Designing a minibinder against a DUF2642 domain-containing protein

A lone tryptophan marks the binding site of the target, a DUF2642 domain-containing protein from Bacillaceae. It lies on a helical, mostly hydrophobic surface that also bears lysines and glutamates.

Target sequence: MEHSKNKSNNRQDFDDKKSKKILELEKEVELGLWIQVMGQIIEIKGLSGLLHIEEDANSTGEQQILTGALIRTIGQILEAISVSSQIGETDIIKLLQEQKLAITGDLLVSIGSAYEVVGGIHVLQEEIVKTPRIVP

Starting binder, 75 residues in three helices: MSELIRQILKILAEVAKGLFEIARANSGHMSEDYGDYVEEMFDALLKLIESDDPDENARLIRKIAELAPKAAKAL

The two are predicted to dock like this:
Amino acid sequence: MEHSKNKSNNRQDFDDKKSKKILELEKEVELGLWIQVMGQIIEIKGLSGLLHIEEDANSTGEQQILTGALIRTIGQILEAISVSSQIGETDIIKLLQEQKLAITGDLLVSIGSAYEVVGGIHVLQEEIVKTPRIVP
Amino acid sequence: MSELIRQILKILAEVAKGLFEIARANSGHMSEDYGDYVEEMFDALLKLIESDDPDENARLIRKIAELAPKAAKAL
């Protein structure tokens, strides 16, 4: 009987520690996503400043990079708010709705990143003829 | 920075802050300190968007960078 009791208590302690660790990791994901939102806004501010200084060299490629970064940032915001809303949520219907929002955010991130790639390729082609620029 | 892009960034940051505040109000997992630090980071970000002064920009970026580990500690 003592061995059975100890096994049951050990399983409960393990499940409790696992649940706390999961919550801690979810909160780390949440903070990381909000930091990414802020970092992407800072990135776009810097990039827009570069484009403003080089206004006579503004190219289709550089505008595509900027536009793609804006779209990616919208998607990142959706991911961040979705994760904030999922943590601790027990209503399966609401949880599924928030996960759909996260997937929508992921789609926008993917579309924005792909557009940045197109813009980056155009900048590389332009560098053969013009002053080199950073491609973030 | 073009004025159009500045306004877009301002809107994006204000929306992100507002959505964070909604999540904070409806969530039981955010400590008061955590929420305060993240909102303080958003406030610094909004000031950064409006600034063209390089010294102020560096100060605000540093402030955001210093607040991030405080928010992480408050998780």

All structures and outcomes here are computed rather than measured, reflecting how a structure prediction model judges each mutant's interface. Each mutant is made from, and compared with, the best design so far.

1. L12F enlarges a leucine in the binder's first helix that rests on target I77. The change is predicted to impair binding. The ring reaches target I41, L70, T73, I74 and I77, but it may crowd the helices: touching more need not mean fitting better.

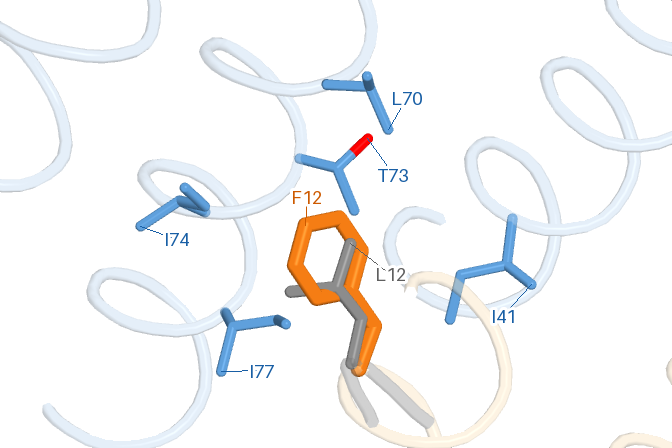
L12F near target I41, L70 and I77, with the old side chain gray, the new one orange and target residues blue. Dashes in these pictures mark polar contacts in a single prediction; only those that persist from model to model count as bonds in the text.

2. L9R+L12I alters two first-helix leucines, L9 lying against target I44 and K45, and L12 against I77. The pair is predicted to be severely damaging, and no reliable binding arrangement emerges. Arginine may be unwelcome beside a lysine and a hydrophobic residue, though this mutant cannot separate the changes.

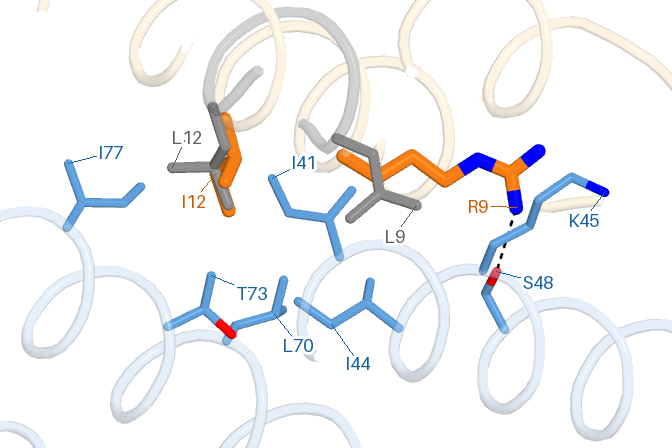
L9R+L12I near target I44, K45 and I77.

3. F20Y adds a hydroxyl to the first-helix ring that meets target W34. It is predicted to weaken binding greatly, leaving the binder's placement uncertain. Burying a hydroxyl without a hydrogen-bond partner is one possible cost.

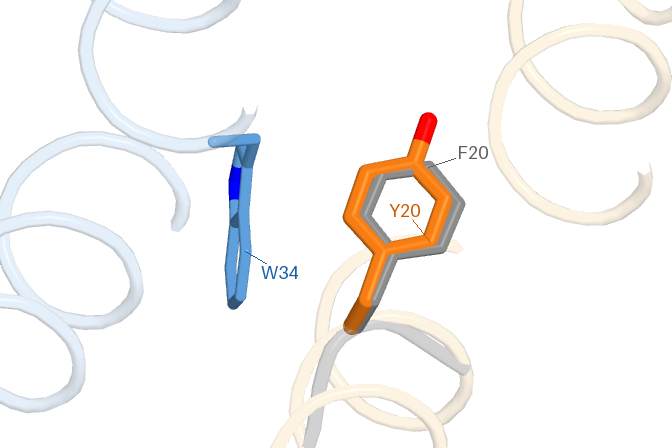
F20Y beside target W34.

4. I5D+L75M changes a first-helix isoleucine touching target S48 and L66, and the terminal leucine touching target K27, E28 and L31. The mutant comes out ahead in the prediction, and both changes are kept. D5 gives up L66 but hydrogen-bonds to S48, M75 retains the leucine's partners, and binder L12 gains target T73. The hydrogen bond may help, but neither change can be credited alone.

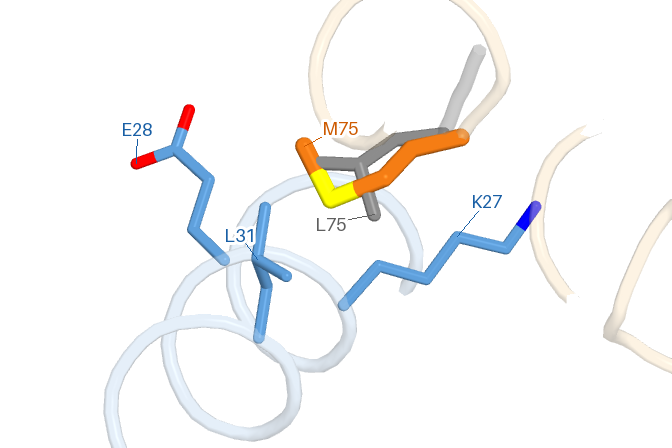
L75M near target K27, E28 and L31.

5. L9I+L48M replaces the leucine on target I44 and K45 and a second-helix leucine on target I42 and K45. It is predicted to be highly deleterious, with no dependable model of the complex. Both replacements are hydrophobic, so shape probably matters at one position or both.

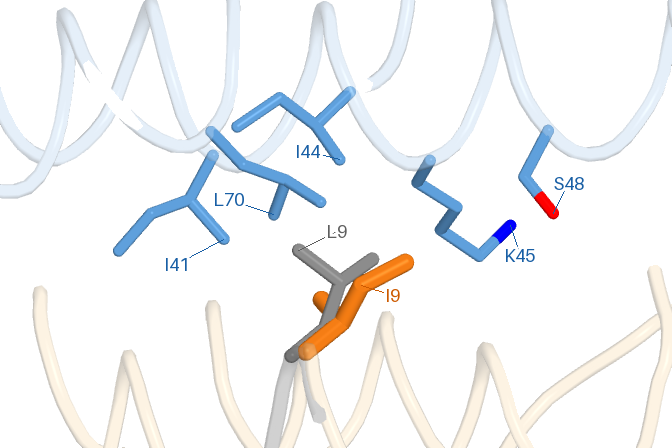
L9I near target I41, I44 and K45.

6. A72L enlarges a third-helix alanine that only grazes target L31. It comes out behind in the prediction. Leucine contacts target E28 as well as L31, perhaps shielding the carboxylate from water without offering compensation.

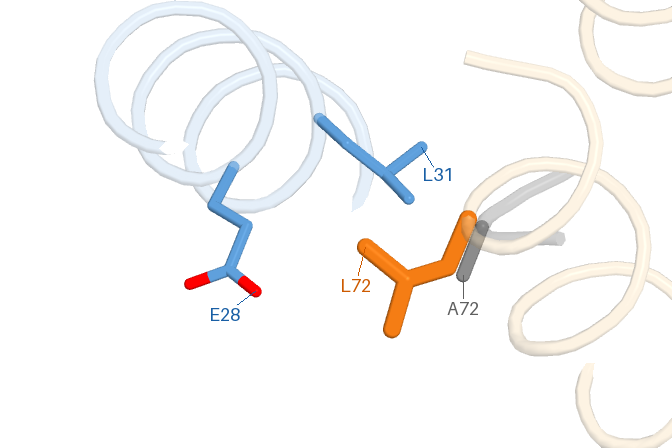
A72L beside target E28 and L31.

7. A16I puts a branched side chain where a first-helix alanine meets target I77. It is predicted to impair binding sharply, and the binder cannot be placed with confidence. The helices probably approach too closely here to admit isoleucine.

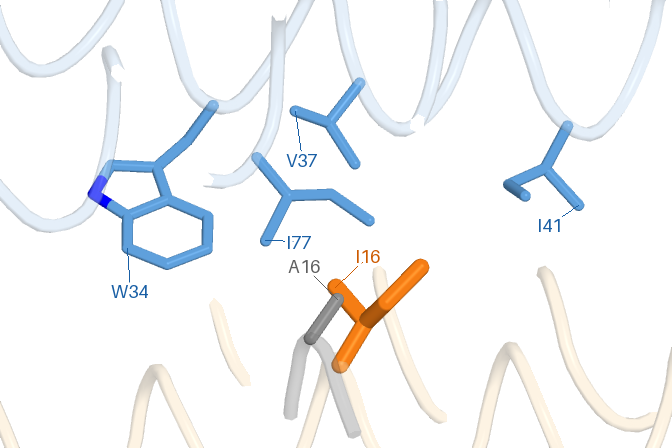
A16I among target W34, V37, I41 and I77.

8. Y34F+L48P alters the second helix, where Y34 touches target L31 and L48 touches I42 and K45. The mutant falls far behind in the prediction and yields no trustworthy complex. Proline, a helix breaker, is the likelier cause, although the lost hydroxyl may contribute.

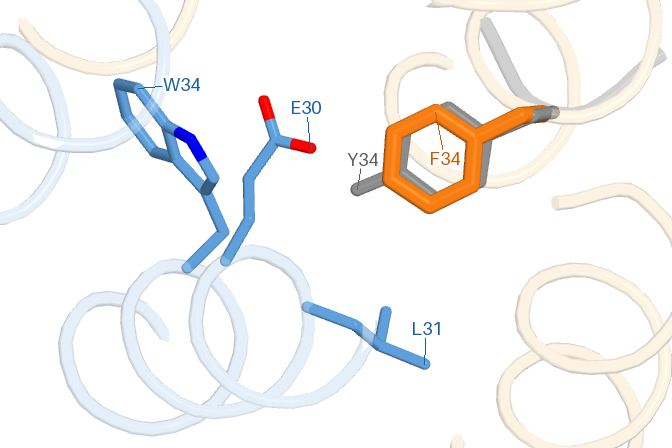
Binder Y34F near target E30, L31 and W34.

9. E14G removes a first-helix side chain that has no lasting contact with the target. It is predicted to be beneficial and is carried forward. Glycine makes no lasting contact either, so the contacts do not explain the gain.

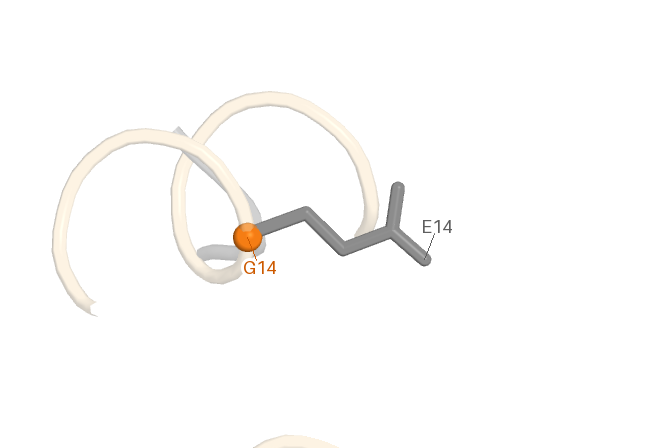
E14G, with no target residue close enough to draw.

10. E21K reverses the charge of another first-helix glutamate lacking a regular target partner. It is predicted to weaken binding. Lysine also finds no partner, leaving the loss unexplained by contacts.

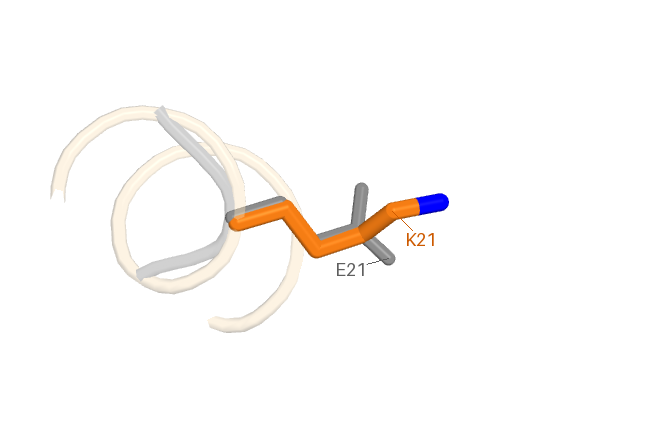
E21K, with no target residue close enough to draw.

11. I8P replaces a first-helix isoleucine resting on target L70. It is predicted to be very damaging, and no clear docking position remains. Proline lacks the backbone hydrogen that a helix uses, so it probably distorts this stretch of the binding face.

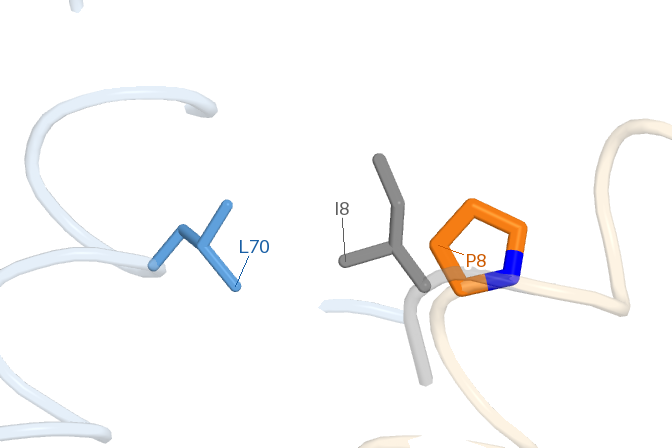
I8P beside target L70.

12. L19M exchanges the first-helix leucine on target I81 for a longer, unbranched residue. It is predicted to be deleterious. Methionine still touches I81, so the contacts offer no explanation, though its flexible chain may cost more to hold still.

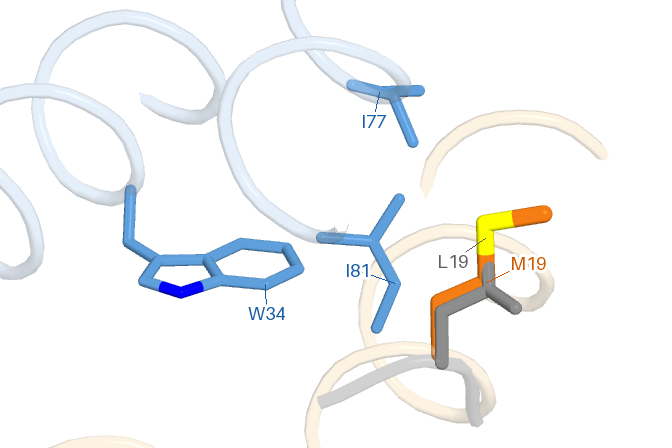
L19M near target W34, I77 and I81.

13. M1Y+A13T changes the first residue, which lies on target K45 and S48, and a first-helix alanine that brushes target I41. The pair is predicted to impair binding. Y1 keeps only K45, T13 settles against I41, and binder S2 gains target S48 and H52, while the backbone hydrogen bond between binder S51 and target K45 disappears. That loss, or threonine's modest helix propensity, may outweigh the gains.

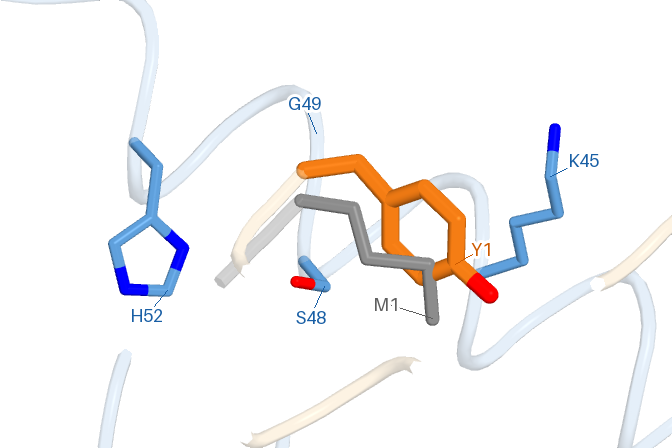
M1Y near target K45, S48 and H52.

14. M30K puts a charge on a loop position in slight contact with target E30 and S84. It is predicted to weaken binding substantially. Lysine only skims target K27. Binder Y34 gains a hydrogen bond to target E30, but binder H29 loses its packing against K27, and distant L12 loses target T73 and I77. This suggests that the whole binder shifts.

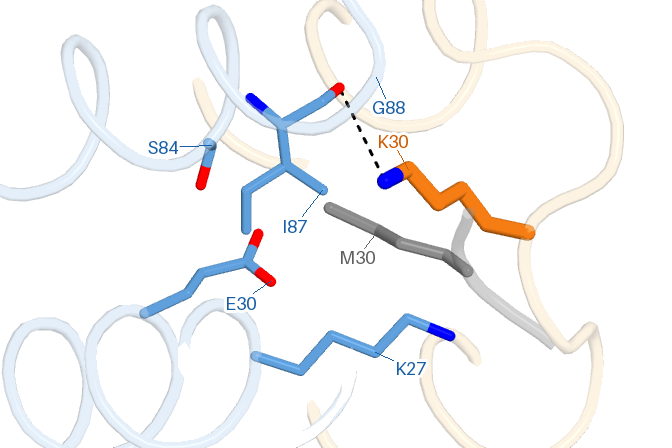
Binder M30K near target K27, E30 and S84.

15. M30H+I49D changes the same loop methionine and a second-helix isoleucine on target I41. It comes out far behind in the prediction. H30 hydrogen-bonds to target E30 while binder H29 loses that bond, and D49 scarcely reaches target I41 and K45. Despite new contacts elsewhere, L12 again leaves T73 and I77. A disturbed loop, a charge beside I41, or both could be responsible.

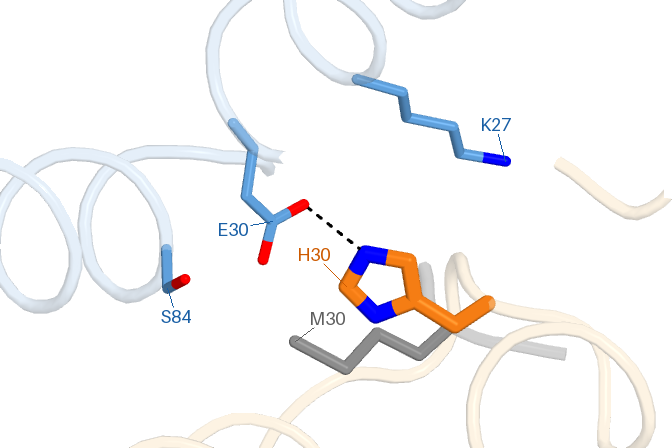
Binder M30H near target K27, E30 and S84.

16. A72K returns to the third-helix alanine that grazes target L31. It is predicted to strengthen binding and is retained. Lysine lies along target E28 and L31 and forms a salt bridge with E28. Leucine reaches the same residues without benefit, so the complementary charge probably makes the difference.

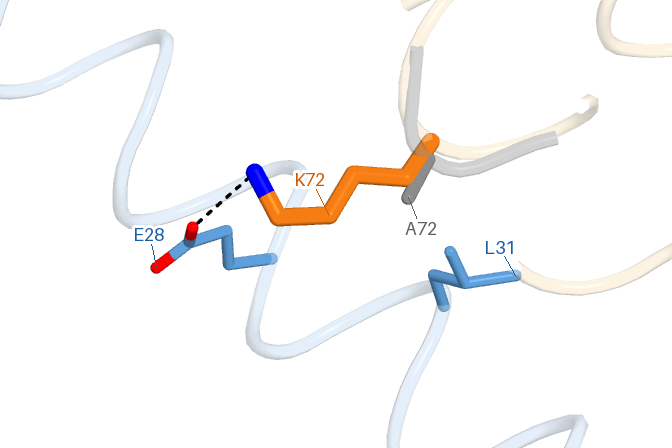
A72K beside target E28 and L31.

17. L9R, now alone, replaces the leucine on target I44 and K45. It is predicted to be strongly deleterious, with no convincing bound arrangement. This change thus suffices without L12I, plausibly because it forces a long, positive side chain into close packing beside K45.

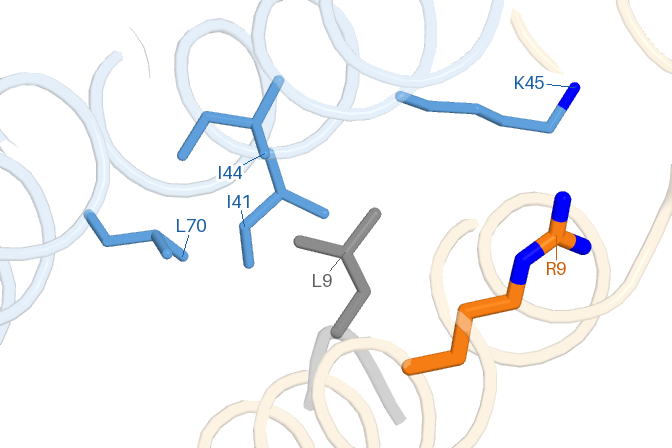
L9R laid onto the earlier design's pose, near target I41, I44, K45 and L70.

18. D5I+M75L restores two starting residues. D5 hydrogen-bonds to target S48, while M75 now touches target K27 and L31, with a backbone hydrogen bond to K27. The reversal is predicted to impair binding. Contacts with target L66 and E28 return, but both hydrogen bonds vanish, suggesting that the polar contacts are worth more. The individual contributions remain unresolved.

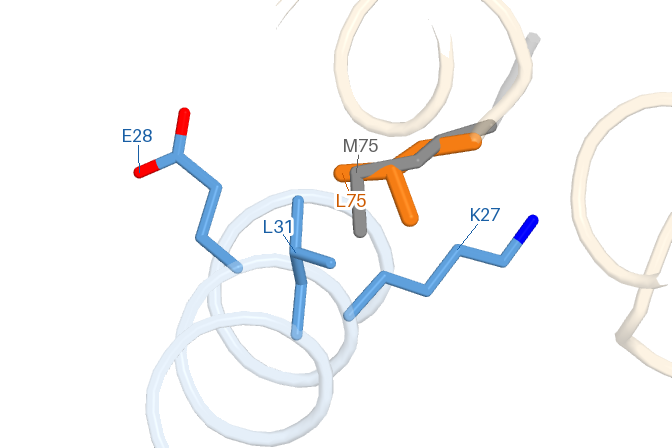
M75L near target K27, E28 and L31.

19. M41V shortens a second-helix methionine lying against target M38. It is predicted to be severely damaging, and the binder's position becomes uncertain. Valine may fall short of M38, and its branching near the backbone suits helices less well.

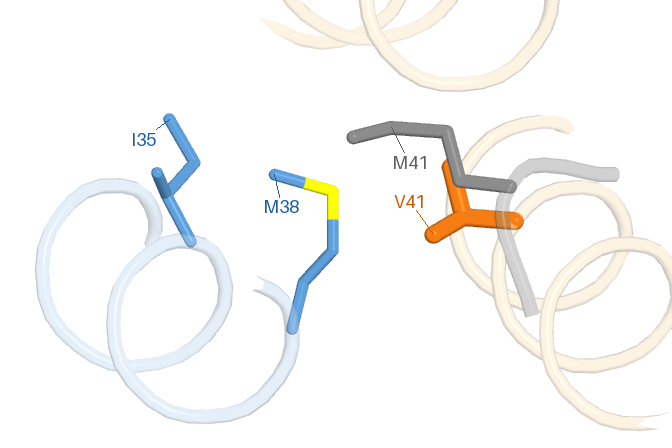
Binder M41V near target I35 and M38.

The best design overall is mutant 16, which carries I5D+E14G+A72K+L75M. It comes out far ahead of the start in the prediction, with a confidently modelled interface.

Final sequence: MSELDRQILKILAGVAKGLFEIARANSGHMSEDYGDYVEEMFDALLKLIESDDPDENARLIRKIAELAPKAKKAM

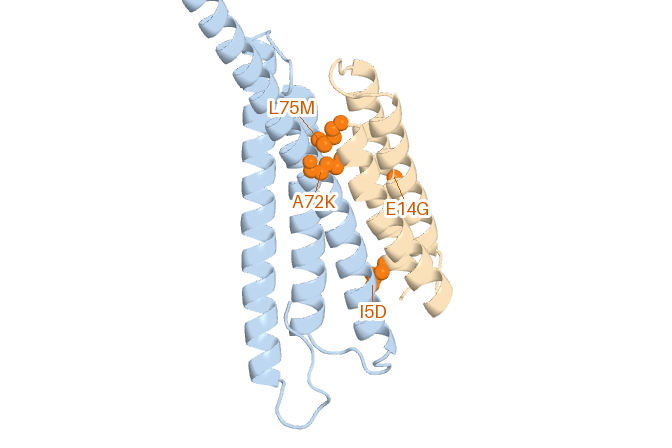
The final complex, with the target pale blue, the binder pale orange and side chains that differ from the start as orange spheres.

The predictions favor a closely fitted hydrophobic center. On the binder's first helix, that means leucines at 9, 12 and 19 against target I44, I77 and I81, a small alanine at 16, and phenylalanine at 20 against target W34. On the second, M41, F42, L45, L48 and I49 cover target W34, M38, I41 and I42, with methionine preferred to valine at 41. F42 and L45 are never varied, so their role rests on modelled contacts alone.

At the edges, the predictions favor polar partners: lysine at 72 for target E28, and D5 together with M75, hydrogen-bonded to target S48 and, through the backbone, K27. They also favor keeping M30 beside binder H29, which engages target K27 and E30, and they prefer G14 and E21 for reasons the contacts do not reveal. They disfavor extra bulk or polarity in the center, proline in the contacting helices, and contacts added without regard to chemical fit.